Edits to a nanobody against a halobacterial CDGSH iron-sulfur protein

The target, a CDGSH iron-sulfur domain-containing protein from Halobacteria, had this sequence: MARLVRHDATGPRKLEEDDIDSEKGNVAICQCGLAETYPFCDGTHRTTRDERADELYVYETDEDDVRARRVVEDVVCSDE

The starting nanobody had this sequence: QVQLVESGGGLVQPGGSLRLSCAASRSLDIFIYIGWYRQAPGKERESVASHLSNGRLYYADSVKGRFTISRDNAKNTVYLQMNSLKPEDTAVYYCTTEERGYFEDSWGQGTQVTVSS

Predicted structure:
Amino acid sequence: MARLVRHDATGPRKLEEDDIDSEKGNVAICQCGLAETYPFCDGTHRTTRDERADELYVYETDEDDVRARRVVEDVVCSDE
Amino acid sequence: QVQLVESGGGLVQPGGSLRLSCAASRSLDIFIYIGWYRQAPGKERESVASHLSNGRLYYADSVKGRFTISRDNAKNTVYLQMNSLKPEDTAVYYCTTEERGYFEDSWGQGTQVTVSS
């Protein structure tokens, strides 16, 4: 499975002790690339569990807070 | 452990409505994810509606515009409002959650929804 993700950050996120859950002793890092709280998990990975292995996906969210997904048929790159 | 109890299923005519409830034994705030899956006979279990901890919602294309997920934090309860029901909505509906920090799924026992003339 694969998905296109837009990142607008140009630098790293530094993790501090306060980022670690004091009760559970861990911090959950987004591996799907789609979290709104990136780099921290917010449950968005649930929307990727039914992706097909040989497809490329793009995810968007409309004004009603509904997450939508489309299959990418082609990617066209400019020389610029 | 988190216990989930679904209710509100039943037999309904096409075009009818049902409201499913899922009562959780813990505060809903501990969950990174709360949602509904369904499984029709001979088919794989599929996600129907999701309520993420960031407030975003997800619906399967087959139910978008007809089903609405919601929650009542004071009652520790999640709802699935199902309108304009079709025979293809016939399935066992499961409430499921994923807890923060552990990321293990919890599942209810399911409630049968049958849409038939």

The site comprised target helix residues T44, H45, R46 and R49 and loop residues D21, K24, N26–A28, E36, C41–G43 and D64–R67. Numbering ran sequentially along each chain, with no antibody scheme. All structures and changes in binding were computed, not measured. Each design was built on and compared with the best so far, called the template.

Design 1 combined R56N in CDR2 with G101N in CDR3. R56 had formed salt bridges with target E36 and D65, and the G101 backbone had hydrogen-bonded to target N26. The design ranked better and became the template. N56 hydrogen-bonded to target E36, and binder N54 gained a bond to target T44. N101 packed against target D21 and K24 and added hydrogen bonds to N26. Its amide plausibly suited this polar loop, although neither edit was tested alone.

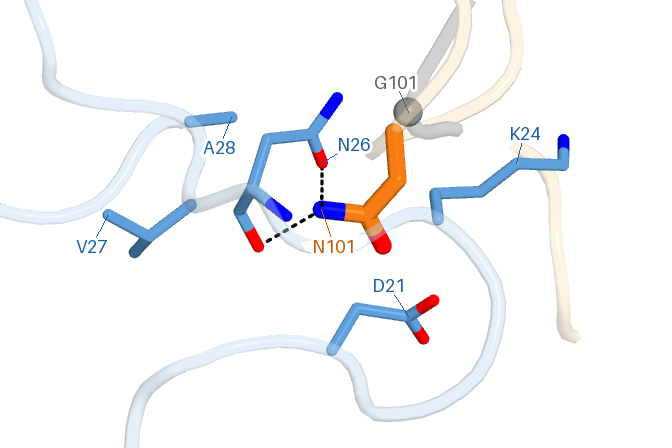
G101N beside target D21, K24 and N26, with the old side chain gray, the new one orange and target residues blue. Only one of the repeated predictions is pictured each time, with dashes for its possible hydrogen bonds; the description keeps to bonds found in a majority of the models.

Design 2 carried D105G, removing a CDR3 carboxylate that paired with target R46 and R49. It ranked far worse, and no reliable binding pose emerged. The loss of charge pairing was a likely cause, though glycine may also have loosened the loop.

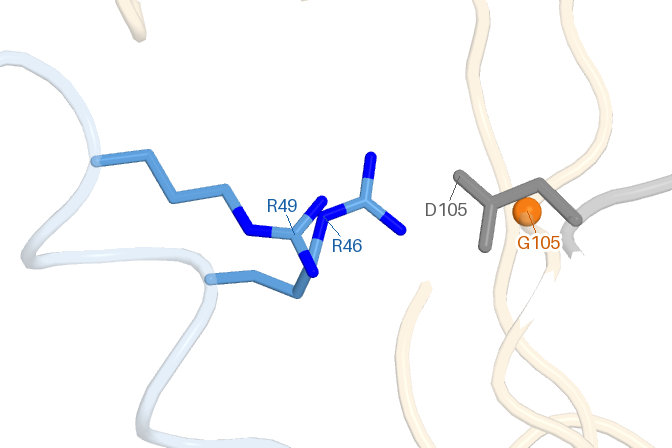
D105G with target R46 and R49.

Design 3 made the edit I32L in CDR1, where isoleucine rested against target D42 and G43. It was expected to be a stronger binder and replaced the template. Leucine lay against target C41 and D42, while binder Y58 lost contact with target V66 and R67. Branching farther from the backbone may have fitted the surface near C41 better.

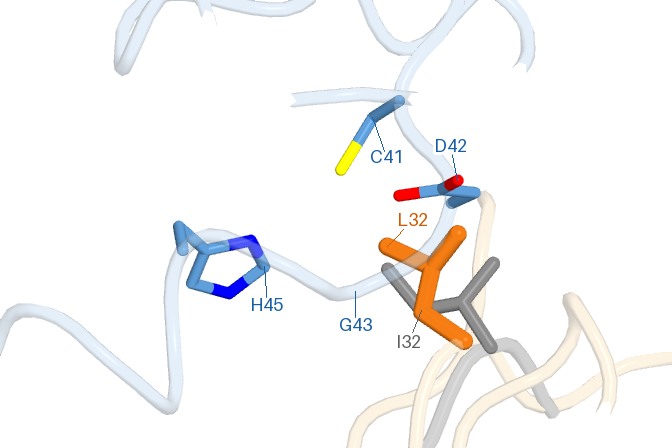
I32L with target C41, D42, G43 and H45.

Design 4 paired E98H with R100A in CDR3. E98 had hydrogen-bonded to target H45 and formed salt bridges with R46 and R49, while R100 had bonded to the target C41 backbone. The pair ranked far worse. The model could not place the nanobody with confidence, possibly because histidine lacked the negative charge and alanine the hydrogen-bonding side chain.

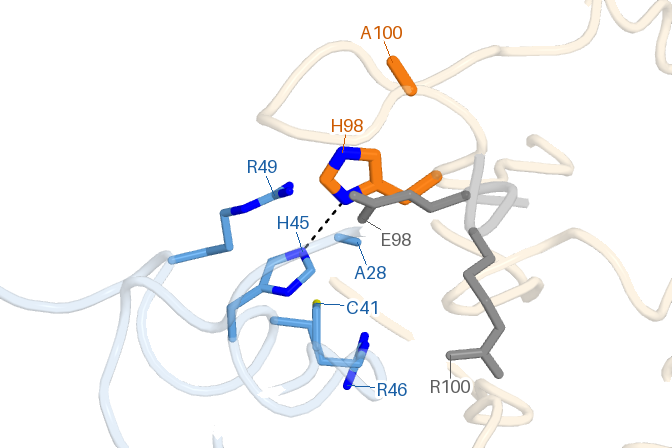
E98H and R100A with target C41, H45, R46 and R49.

Design 5 introduced D105Q at the aspartate that was salt-bridged to target R46 in this template. A much weaker binder was predicted, with no dependable pose. Since both glycine and a polar amide fared badly here, the negative charge itself probably mattered.

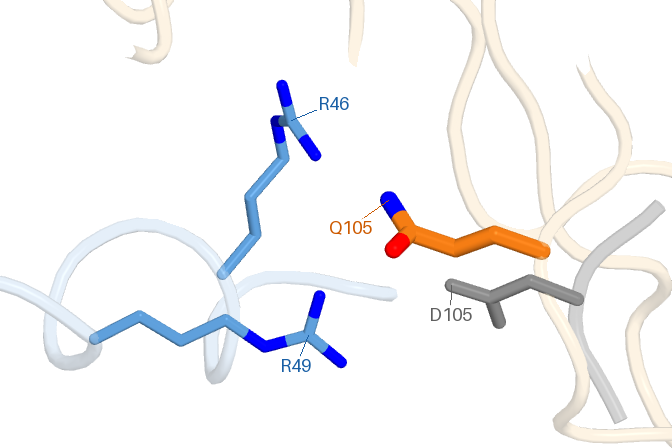
D105Q with target R46 and R49.

Design 6 changed neighboring CDR1 residues through L32Y and Y33L. L32 had packed against target C41 and D42, and Y33 against target R46. It ranked far worse and gave no trustworthy complex. Tyrosine may have crowded position 32, or leucine may have lacked the flat face that suits an arginine.

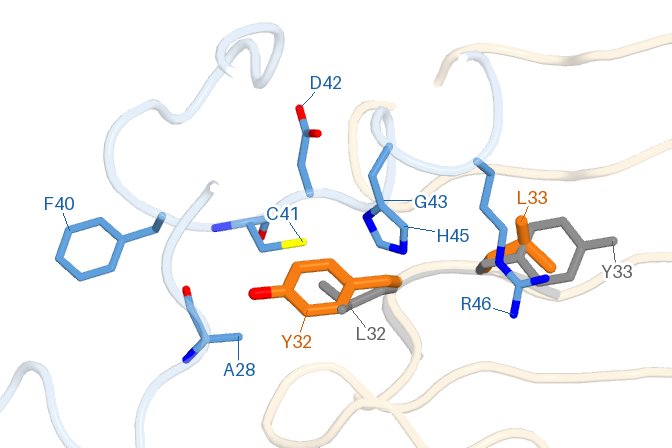
L32Y and Y33L, laid onto the earlier design's pose, with target C41, D42 and R46.

Design 7 combined Y58K in CDR2 with F103L in CDR3. Y58 had leaned on target T47, and F103 had only grazed target N26. The result ranked worse. K58 still touched T47, while L103 made no lasting contact. A positive charge near target R67 may have been unfavorable, but the small contact changes did not settle the cause.

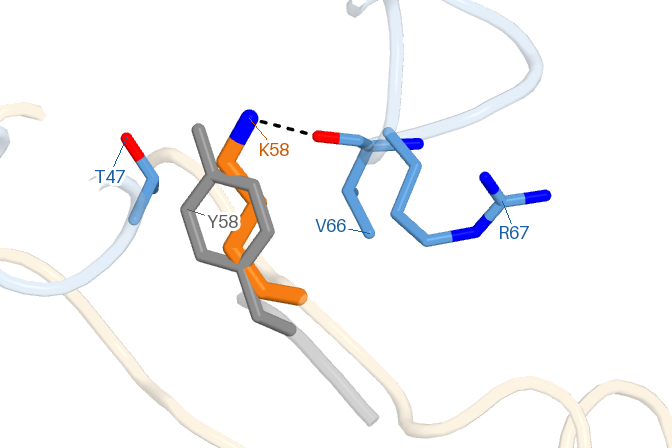
Y58K with target T47, V66 and R67.

Design 8 carried L32N and L52D. L32 had contacted target C41 and D42, and L52, in CDR2, target G43 and R46. This design was expected to be a far weaker binder, and its pose was uncertain. Both edits put polar groups into close packing contacts, where shedding water would probably be costly.

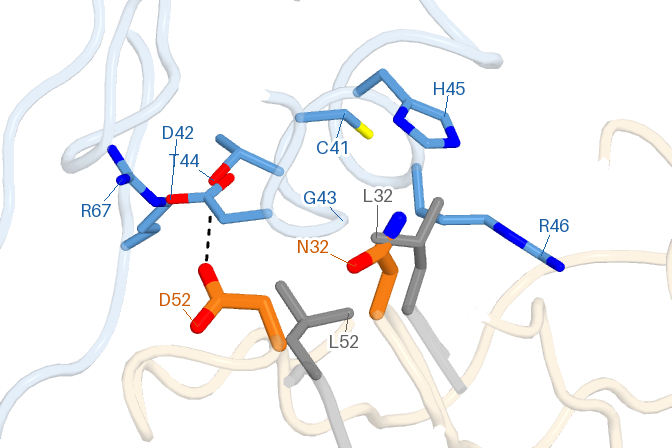
L32N and L52D with target C41, D42, G43 and R46.

Design 9 joined L52R to R100F, replacing the leucine against target G43 and R46 and the arginine bonded to the target C41 backbone. It ranked far worse, with no settled pose. R52 may have repelled target R46, and a phenylalanine side chain could not donate a hydrogen bond. Either could have been responsible.

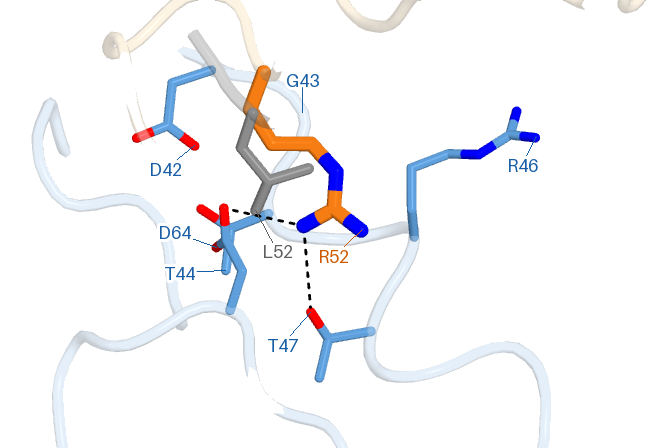
L52R with target G43, T44 and R46.

Design 10 tested L32N alone, at the contact with target C41 and D42. The ranking was far worse, and no reliable complex formed in the model. This edit was therefore enough to account for design 8, leaving the effect of L52D unknown. Asparagine resembles leucine in shape, so its polarity was the likely problem.

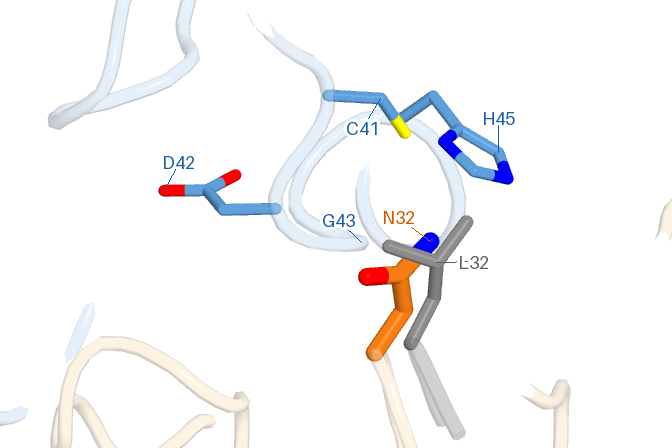
L32N with target C41, D42 and G43.

Design 11 combined L57Y and N101Y. L57 had no persistent target contact in this template, whereas N101 packed against target D21, K24 and N26 and hydrogen-bonded to N26. A weaker binder was expected. Y57 stayed clear of the target. Y101 reached target V27 but kept only its own backbone's bond to N26, and binder E99 lost a salt bridge to target K24. The extra packing apparently did not offset these polar losses.

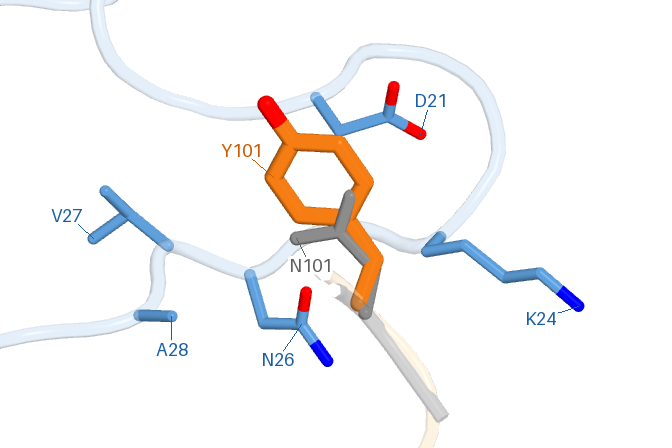
N101Y with target D21, K24, N26 and V27.

Design 12 placed L32Q against target C41 and D42. It ranked worse. Glutamine shifted to target D42 and G43, and binder S53 and N54 lost contacts with D42. Binder L52 gained contact with target T44, and R100 and Y102 with target K24. The longer amide perhaps preserved some packing that asparagine could not, while still disturbing CDR2.

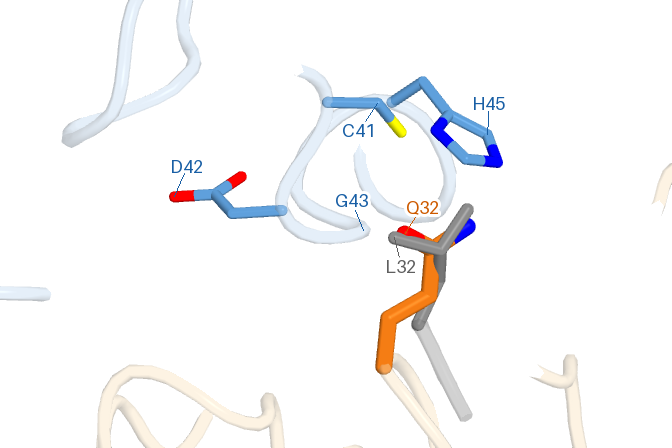
L32Q with target C41, D42 and G43.

Design 13 introduced N56G and Y58G, removing a hydrogen bond to target E36 and packing against target T47. It ranked better and became the template. G56 brushed target V66, and G58 lightly touched D65, V66 and R67. Binder S47 and S50 now hydrogen-bonded to target R67, and binder L52 packed against target T44. Removing bulk probably let this target loop settle closer, though the edits were not separated.

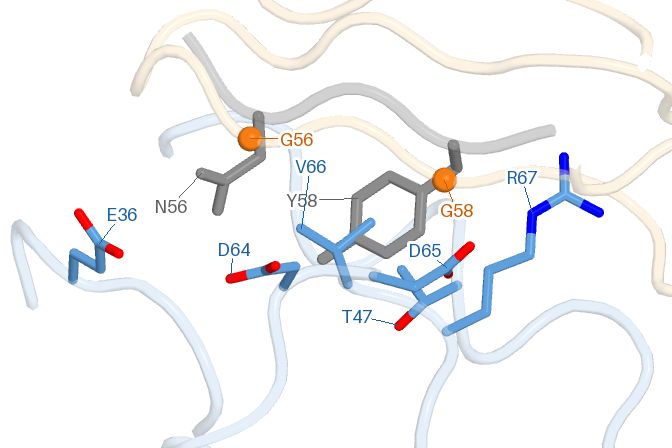
Y58G and N56G with target E36, T47, D65, V66 and R67.

Design 14 made the edit L32K, again at the leucine contacting target C41 and D42. It was expected to be a much weaker binder and could not be placed reliably. Despite the nearby acidic D42, the position appeared to favor nonpolar packing over charge pairing.

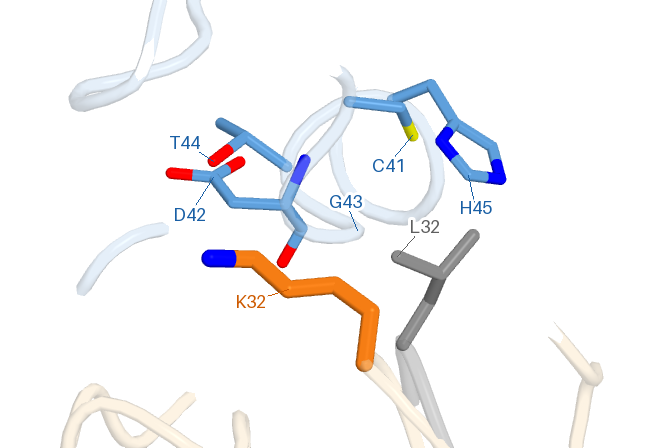
L32K, laid onto the earlier design's pose, with target C41, D42 and G43.

Design 15 paired I34L in CDR1 with E104A in CDR3, neither position having a stable target contact. It ranked about the same, and the template was retained. The new residues also stayed off the target, which probably explained the tolerance.

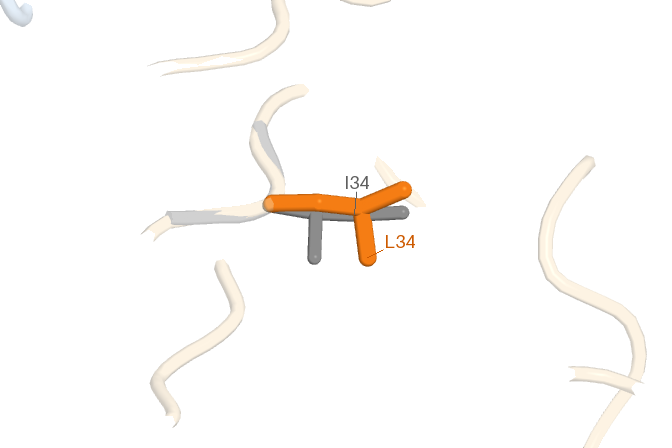
I34L, with no target residue close enough to draw.

Design 16 combined Y33F and L52G. Y33 had packed against target R46, and L52 against target G43, T44 and V66. It ranked far worse, without a convincing pose. Deleting the leucine side chain was the larger chemical change and may have left a cavity, but a role for the tyrosine hydroxyl could not be excluded.

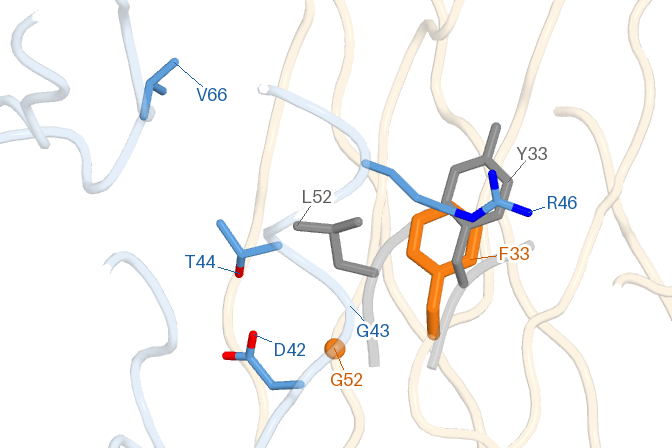
L52G and Y33F with target G43, T44, R46 and V66.

Design 17 carried D29S, at a CDR1 residue with no sustained target contact. Its ranking was essentially unchanged, and the edit was not kept. Serine likewise made no steady contact, suggesting that this charge contributed little.

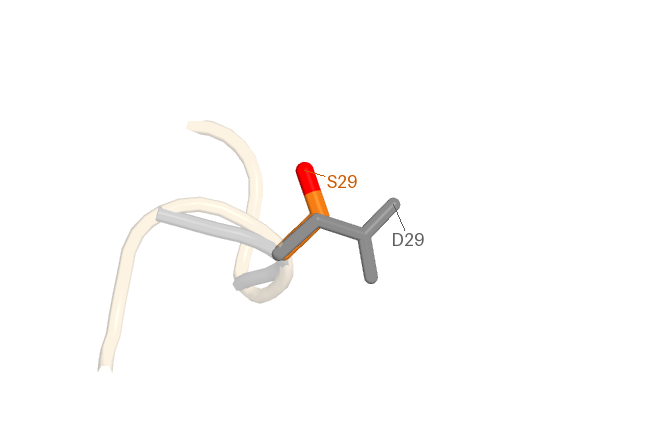
D29S, with no target residue close enough to draw.

Design 13 was the best overall and ranked far better than the start, with a confidently predicted interface. It differed from the start by I32L, R56G, Y58G and G101N, giving this sequence: QVQLVESGGGLVQPGGSLRLSCAASRSLDIFLYIGWYRQAPGKERESVASHLSNGGLGYADSVKGRFTISRDNAKNTVYLQMNSLKPEDTAVYYCTTEERNYFEDSWGQGTQVTVSS

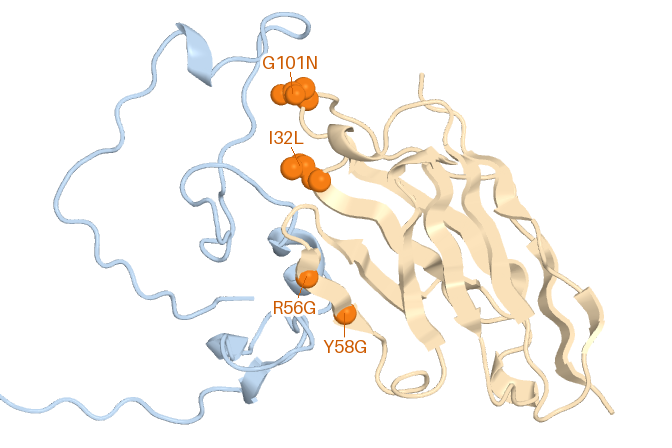
The final complex, with the target pale blue, the binder pale orange and side chains that differ from the start as orange spheres.

The predictions favored an acidic residue at binder position 105, facing target R46 and R49, and leucine at 32, against target C41 and D42. Removing the former's charge or making the latter polar or charged ranked worse even as single edits. Evidence from paired edits also supported keeping binder E98 by the same target arginines, Y33 against R46, L52 over G43 and T44, and R100 bonded to the C41 backbone. At the edges, the preferred binder had a small hydrogen-bonding amide at 101 for target N26, and glycines at 56 and 58 that appeared to leave room for target D65–R67. Lysine at 58 and tyrosine at 101 occurred only in lower-ranking pairs and, on that weaker evidence, were choices to avoid.